Designing a minibinder against peptidase A31

The target is peptidase A31, a hydrogen uptake protein from a family of proteases that help hydrogenases mature. Its binding site combines an exposed strand, neighboring loops and the side of a helix.

The target sequence: MKITVLGIGNILLKDEGVGVRVVEHLKKYNLPKEVELIDGGTATASLFPIFTETDHLIVIDAVKGKMSPGTIYQLGLNDLMPTKKASISLHDLGLLEALDMAKKIGKSPRSVVIFGIEPKEIDWGMELTPEINQKLPEIIRLVTEKIEEFLNS

The starting binder, 82 residues long: MSKKEKLLEKILEEIAKGLNDDLGEIYEDYRRSGGDKEEFVRLMRELKAEVEEEVKKNRGIMEVEQLYLIQAIDYLIEEALA

Folding the sequences together gives this model.
């Protein structure tokens, strides 16, 4: 069993880097050996091999859903498949395309969970806004709870 | 069913079908049936507040259905006030 925790985002753009920051903090935890932490950065084209080797995928990313900053979304793969007029800006289309390609060749993960975080600011800067930074403990708890859920399934 | 419950059911149906193009017709049909603009906006705001309260009860975690519902409600409020 392989559980991959993938952080996505640009750490040069304040809250857009939240996914990567969560993964950085998780490296300090004593996680089960089944867990692999991946800093995906902004290179979504290189994610395809990771998906073909993963049983359970947890993604953390900044997601614009037009809600208040710090809102945490829990999304599945089918919730992100594009429709003509579904949500305008819930997720990066490059990630969805890579996951869809893995599915088409029969090598997709058994489950995909995406924790989306509504950003406060996406602008030049190496630090999360204070509001998003204050959410990190809660986001980390949700990720570790999901890991345990997968280990016990 | 109340007017609010009927409107919610129509919104959920459009979301489930992925036919966001028909979402705008909900307000137009409401007005065509003699419905009041101010009442419509009030009902939409009440629905939004109810969804936001459910999110708070769920530790602030928003499920995709709740997200899409709030976005649809916001669209309808904007259309009615346009």
């Amino acid at each position: 069993m392989k559980i991959t925790v993938l952080g996505i985002g640009n750490i040069l753009l304040k809250d857009e880097g939240v996914g990567v920051r969560v993964v950085e903090h998780l490296k300090k935890y004593n996680l089960p050996k089944e867990v692999e932490l991946i800093d995906g950065g902004t290179a979504t084209a290189s994610l395809f091999p990771i998906f073909t080797e993963t049983d359970h995928l947890i993604v953390i990313d900044a997601v614009k859903g037009k809600m208040s900053p710090g809102t945490i979304y829990q999304l599945g793969l089918n919730d992100l498949m594009p429709t003509k007029k579904a949500s305008i800006s819930l997720h990066d289309l490059g990630l969805l395309e890579a996951l869809d390609m893995a599915k088409k060749i029969g090598k997709s993960p058994r489950s995909v969970v995406i924790f989306g975080i509504e950003p406060k600011e996406i602008d030049w800067g190496m630090e999360l806004t204070p509001e998003i930074n204050q959410k990190l403990p809660e986001i980390i708890r949700l990720v570790t709870e999901k890991i345990e859920e997968f280990l016990n399934s | 069913m109340s007017k609010k419950e009927k409107l919610l059911e129509k919104i959920l149906e459009e979301i489930a079908k992925g036919l966001n193009d028909d979402l705008g017709e909900i307000y137009e049909d409401y007005r065509r049936s003699g419905g009041d603009k101010e009442e419509f906006v009030r009902l939409m705001r009440e629905l939004k507040a109810e969804v936001e309260e459910e999110v708070k009860k769920n530790r602030g975690i928003m499920e995709v259905e709740q997200l899409y519902l709030i976005q649809a409600i916001d669209y309808l409020i904007e259309e009615a006030l346009a």

All structures and outcomes here are computed rather than measured. Target residues are always labelled as such, and the rest belong to the binder.

At the start, the loop residue M62 pairs its backbone with target I72 and Q74, while its side chain lies against target M67, T71 and Y73. Nearby, I61 meets target L142 and R59 forms a salt bridge with target E145. Helix 4 contributes V64, L67, I70 and Q71, and N20 and D21 in another loop reach target K85. Each mutant is made from the working design, the best one so far.

What does the loop change M62F/E63D do?

Result: It is predicted to be harmless, with no real gain, so the starting design stays. F62 keeps methionine's packing partners and backbone hydrogen bonds, and position 63 still only grazes target Q74. Backbone pairing needs no particular side chain, which may explain the tolerance.

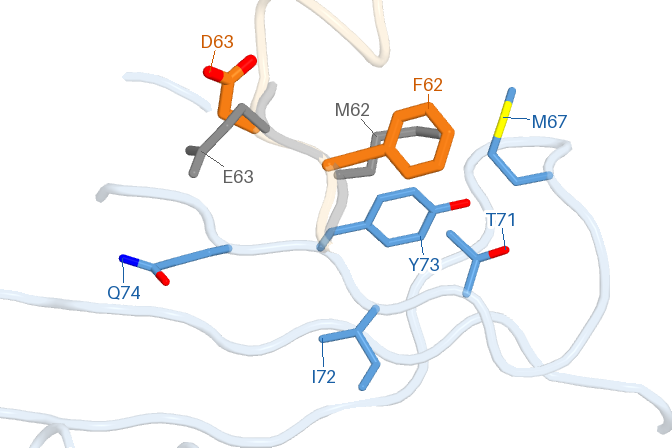
M62F/E63D beside target M67 and T71 to Q74, with old side chains in gray, new ones in orange and target residues in blue. Only one of the repeated predictions is pictured each time, with dashes for its possible hydrogen bonds; only those that persist from model to model count as bonds in the text.

How does D21E/I61M/M62I/I70L fare?

Result: It ranks worse. Each swap is chemically mild, but all affect interface residues, including I70, which rests against target M67. The mutant cannot be placed reliably on the target, so its new contacts are unknown and no single mutation can be blamed.

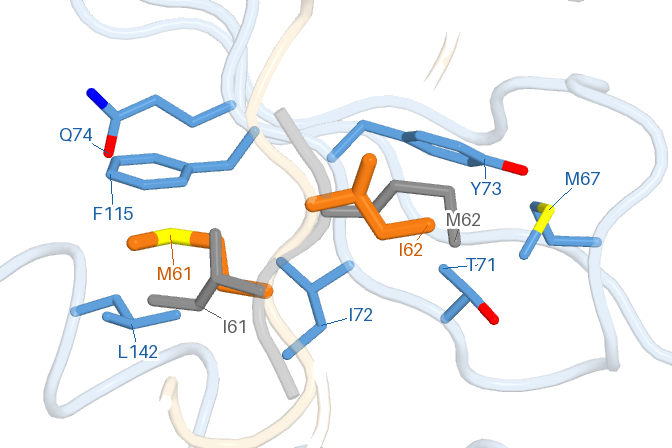
M62I and I61M with target M67, T71 to Q74 and L142.

What about K6E/E14A/G18K, in helix 1 and the following loop?

Result: Computed binding goes down. None of the original residues has a steady contact with the target, yet the mutant finds no dependable binding position. The contacts do not explain this loss.

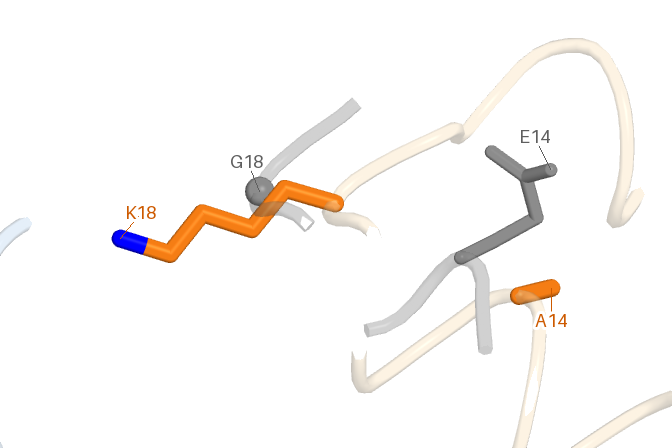
G18K and E14A, with no target residue close enough to be drawn.

What comes of D36S/V64A/L67V/A72Y, mostly in helix 4?

Result: The modelled interface improves greatly, and this becomes the working design. The smaller A64 keeps target D79 and lets go of target L75. V67 holds target G65 and Y73 while exchanging target M67 for I88. Y72 reaches where alanine did not, hydrogen bonding to target T83 and lying against target T83 and A86. Position 36, in a loop, stays out of contact.

Elsewhere, Y68 gains a hydrogen bond to the backbone of target M81, and D21 and L23 settle against target K84 and K85, respectively. Smaller side chains may let the helix seat better while tyrosine extends its reach, but the four mutations share the credit.

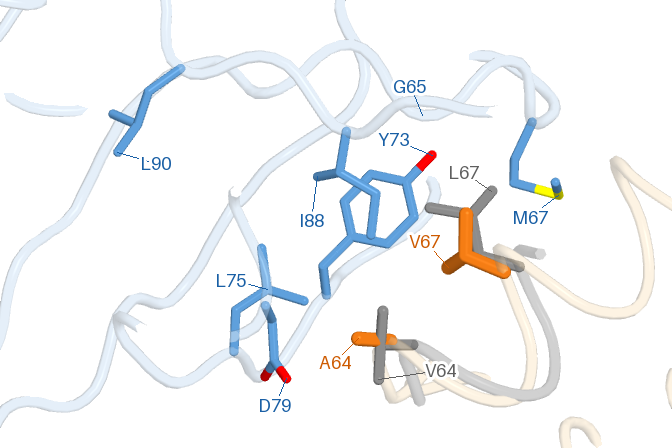
L67V and V64A among target G65, M67, Y73, L75, D79 and I88.

Where does N20S/Q71Y lead?

Result: It is predicted to bind far more weakly, with no trustworthy placement. N20 only brushes target K84, whereas Q71 in helix 4 hydrogen bonds to the backbones of target G65 and S87. A bulky tyrosine probably cannot copy the way glutamine's amide bridges these two loops, making Q71Y the likelier cause.

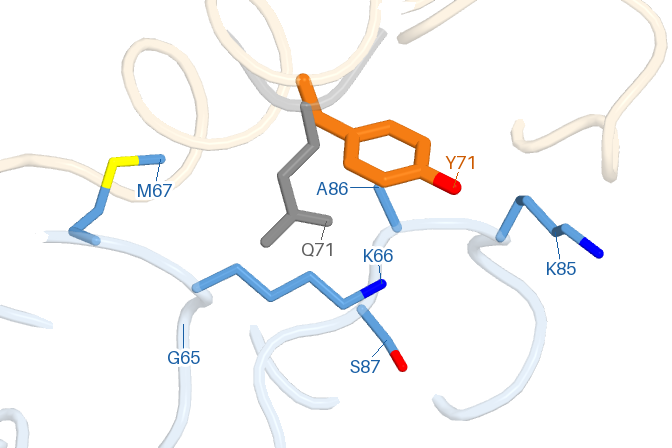
Q71Y with target G65 to M67 and K85 to S87.

What is the effect of R59F/I70V?

Result: The mutant ranks far worse. The loop's salt bridge from R59 to target E145 disappears, and phenylalanine hardly reaches target E138. V70 still meets target M67, though Y72 loses its packing against target T83. The lost charge pair is the more plausible explanation, since an aromatic ring offers little to these acidic residues.

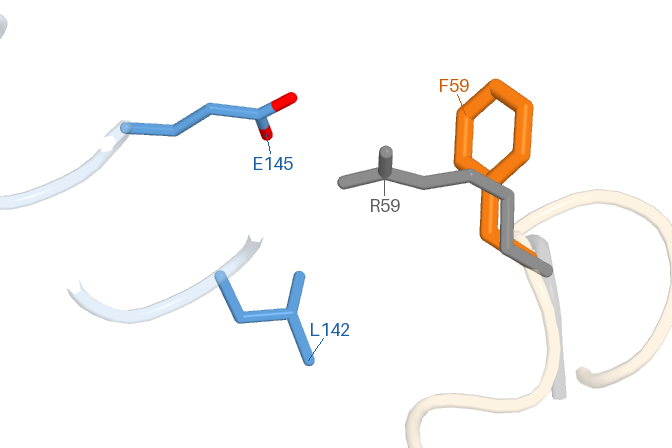
R59F near target L142 and E145.

How does D21E/L23M/A64R/Y68E compare?

Result: The modelled interface deteriorates. In helix 4, Y68 hydrogen bonds to the backbones of target D79 and M81 and covers target A86, S87 and I88. Glutamate keeps only target A86. R64 takes over the backbone bonds, but V67 loses target G65 and Y72 loses target T83. E21 and M23 remain by the target's K84 and K85. Replacing the hydrogen bonds apparently does not make up for the lost packing.

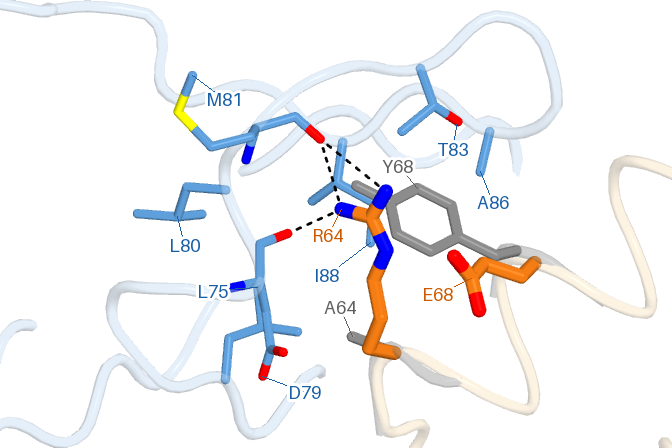
Y68E and A64R with target D79, M81, T83, A86 and I88.

What happens with I61N/E63L/V67F?

Result: Computed binding drops sharply, and no reliable complex emerges. Position 63 has little contact to lose, but I61N puts a polar group where isoleucine meets the greasy target L142. V67F puts a large ring where valine fits among target G65, Y73 and I88. Either mismatch could be responsible.

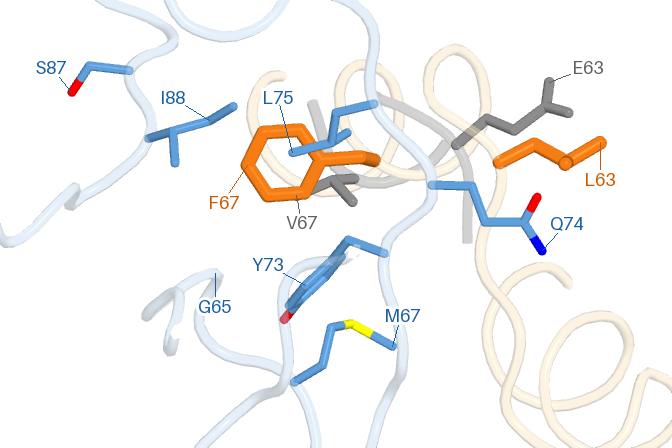
V67F and E63L with target G65, M67, Y73, Q74 and I88.

And K6E/G18K/L19D/Q71P?

Result: This set is predicted to be very harmful, leaving the binder's position uncertain. K6 and G18 have little or no contact, while L19D places a charge where leucine rests on target T83. Proline cannot make Q71's bonds to target G65 and S87, and it may also distort helix 4.

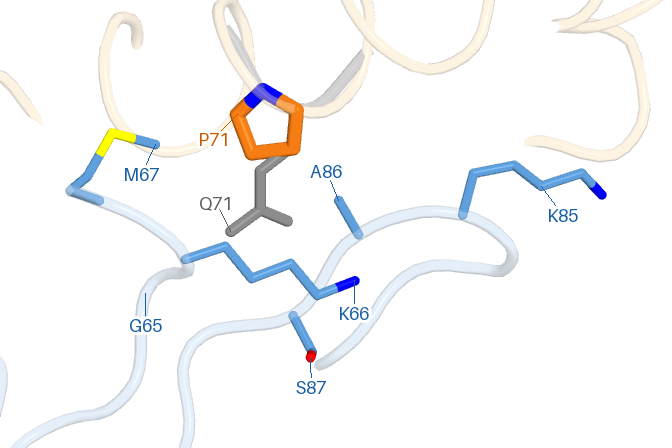
Q71P, with the mutant laid onto the earlier design's pose, near target G65 to M67 and K85 to S87.

What does D21E/E63M/V67S bring?

Result: It is predicted to bind more weakly. E21 preserves the contacts with target K84, M63 now leans on target Q74, and S67 hydrogen bonds to the backbone of target G65. Serine still touches target Y73 and I88, but probably suits these hydrophobic neighbors less well than valine. E65 also ends up near target D79, where the like charges may repel.

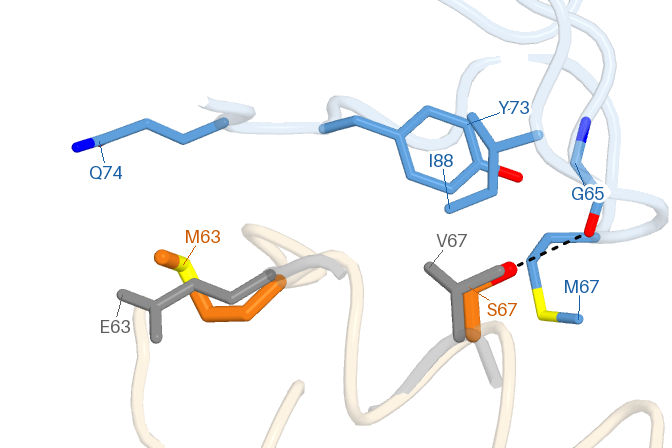
V67S and E63M beside target G65, Y73, Q74 and I88.

How do the loop mutations D21V/G60S/I61F turn out?

Result: The mutant ranks worse. S60 gains hydrogen bonds to target E138 and R141, and F61 spreads from target L142 onto the strand. However, V21 trades target K84 for T83, R59 loses its salt bridge, and L23 and Y72 lose packing against the target's loop. The new contacts seem to cost more valuable ones.

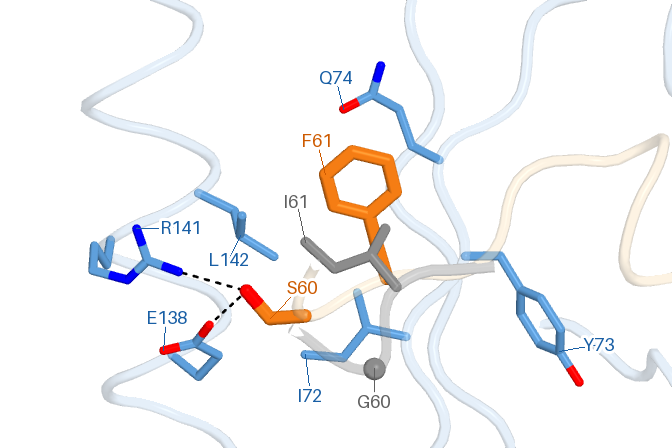
I61F and G60S with target I72 to Q74, E138, R141 and L142.

What follows from G60L/Y68N?

Result: The modelled interface deteriorates badly, with no convincing bound arrangement. Asparagine is probably too short to reproduce tyrosine's backbone bonds and its packing across target A86 to I88. G60 scarcely touches target I72, but replacing glycine could also constrain the binder's loop.

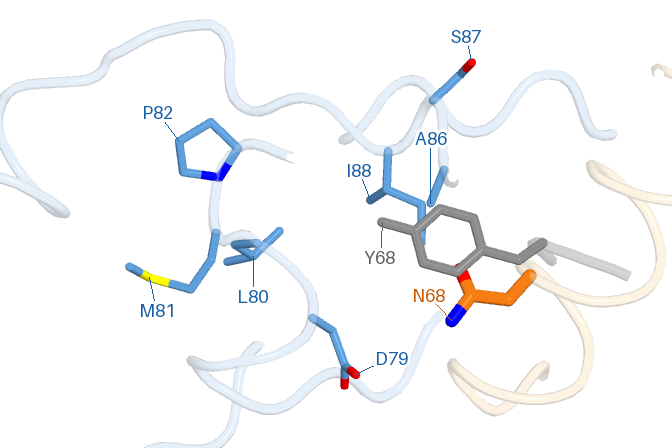
Y68N among target D79 to P82 and A86 to I88.

How does L19S/N20S/Y75W perform?

Result: Computed binding goes up, and all three mutations are carried forward. Where N20 only skims target K84, S20 sits against target K85 and hydrogen bonds with it, including to its backbone. S19 gives up most of leucine's contact with target T83, and W75 in helix 4 lies against target K85 as tyrosine does. D21 and Y72 lose some packing. The new bonds at position 20 may drive the gain, though no mutant isolates them.

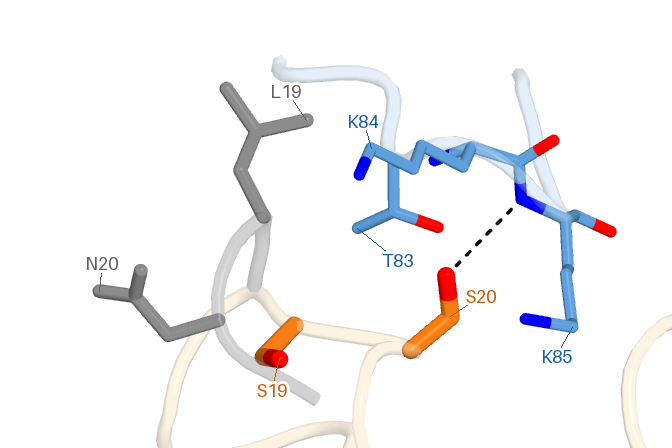
N20S and L19S by target T83, K84 and K85, with the old binder laid onto the new pose.

What does I11L/E63N change?

Result: The pair is predicted to be helpful and joins the working design. Position 11 in helix 1 has no steady target contact, and N63 grazes target Q74 and L75 just as glutamate does. The contacts offer no explanation for the gain.

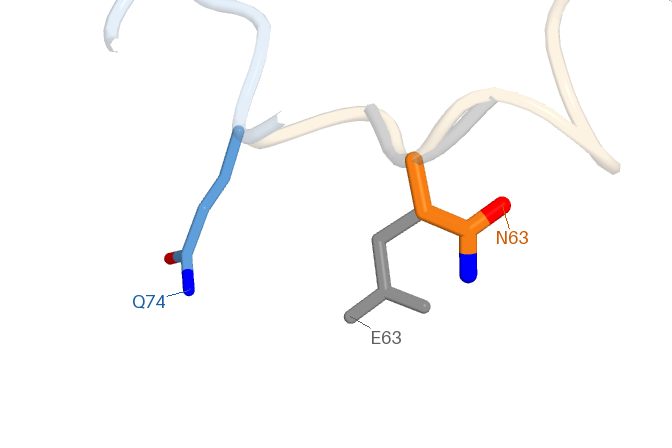
E63N next to target Q74.

What about E28R/I70V/Y72F?

Result: Computed binding is about unchanged, and the working design stays. Position 28 in helix 2 is out of contact, and V70 keeps target M67. F72 retains target A86 but loses the hydrogen bond to target T83, suggesting that the hydroxyl is dispensable. The tolerance of I70V here also points to R59F as the cause of the earlier R59F/I70V loss.

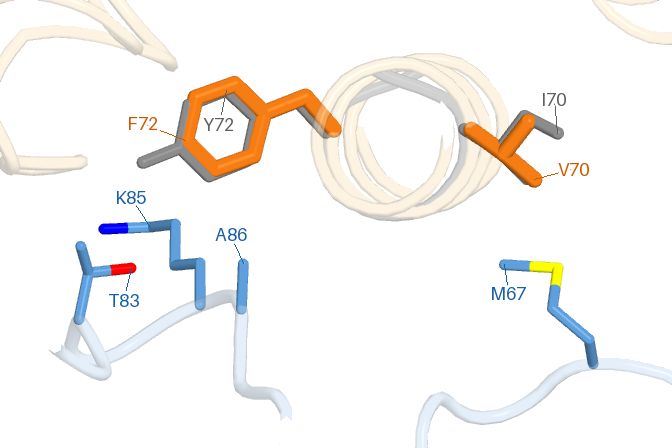
Y72F and I70V with target M67, T83, K85 and A86.

Where does S20H/D21N/I61R land?

Result: It ranks far worse and has no dependable position on the target. The mutations replace S20, which now bonds to the backbones of target K84 and K85, and put a charge where I61 meets target L142. Either loop change could be costly, while D21 has little direct contact to lose.

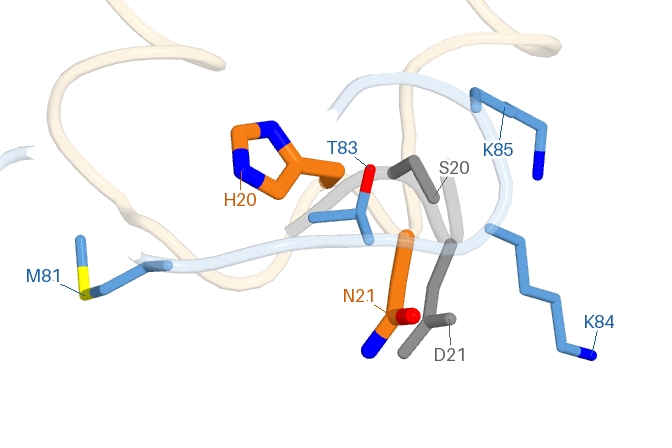
S20H and D21N near target M81 and T83 to K85.

How does L23R/I61L/N63D fare?

Result: Much weaker binding is predicted. In helix 2, L23 lies against target K85, but arginine hardly touches it, and S20 loses its hold on target K84 and K85. Repulsion between arginine and these lysines is a reasonable inference. L61 keeps target L142 and adds strand contacts without rescuing the mutant, and D63 remains peripheral.

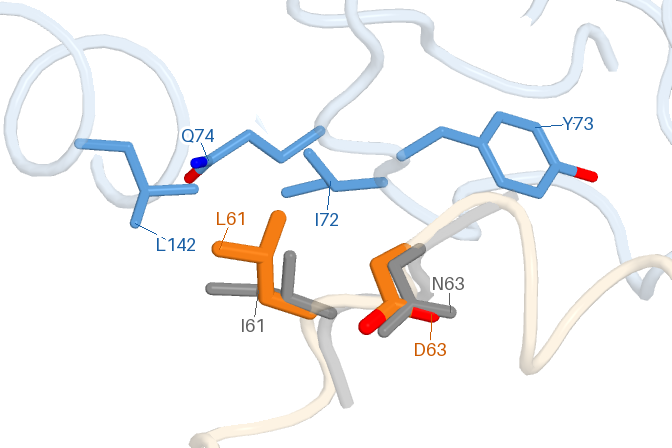
I61L and N63D with target I72 to Q74 and L142.

What comes of G18K/A64G/D74N?

Result: The mutant is predicted to bind more tightly and becomes the working design. The loop residue K18 reaches target N78, whereas glycine only brushes target T83. In helix 4, G64 gives up close contact with target D79, and Y68 now packs there, perhaps using the freed space. Position 74 has no steady contact before or after. The individual contributions cannot be separated.

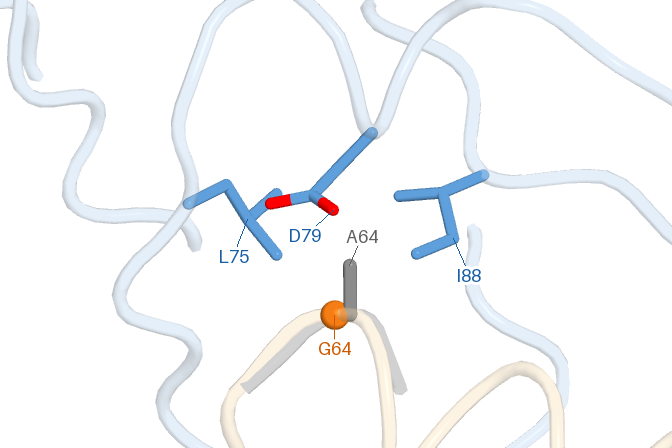
A64G beside target L75, D79 and I88.

This last working design is the best overall. It ranks far better than the start, with a confidently predicted interface, and carries I11L/G18K/L19S/N20S/D36S/E63N/V64G/L67V/A72Y/D74N/Y75W.

The final sequence: MSKKEKLLEKLLEEIAKKSSDDLGEIYEDYRRSGGSKEEFVRLMRELKAEVEEEVKKNRGIMNGEQVYLIQYINWLIEEALA

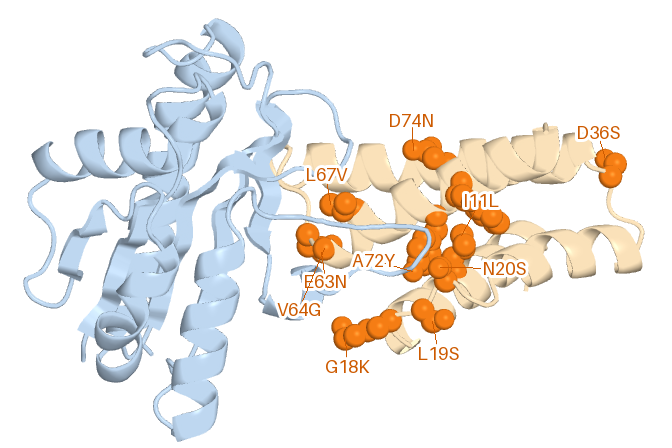
The whole final complex, with the target in pale blue, the binder in pale orange and side chains that differ from the start as orange spheres.

What does this target want from a binder? Because the mutations come in groups, each preference is an inference. Along the target's strand and helix, the predictions favor a loop that pairs its backbone at position 62, with methionine or phenylalanine there, arginine at 59 for target E145, and isoleucine at 61 for target L142. Every mutant that replaces I61 ranks worse, even when it adds contacts.

In helix 4, they favor a very small residue at 64 and a compact hydrophobic one at 67, with Y68 and Q71 hydrogen bonding to the target's backbone. Isoleucine or valine at 70 covers target M67, and aromatic rings at 72 and 75 meet target A86 and K85. Around target K84 and K85, they favor serine at 20 for backbone hydrogen bonds and leucine at 23 for packing.

The predictions argue against bulk at 64, a large or polar residue at 67, a positive charge at 23, and replacing R59, Y68 or Q71. Above all, they favor keeping hold of the target's strand, helix and lysine-bearing loop together over adding contacts at one at the expense of another.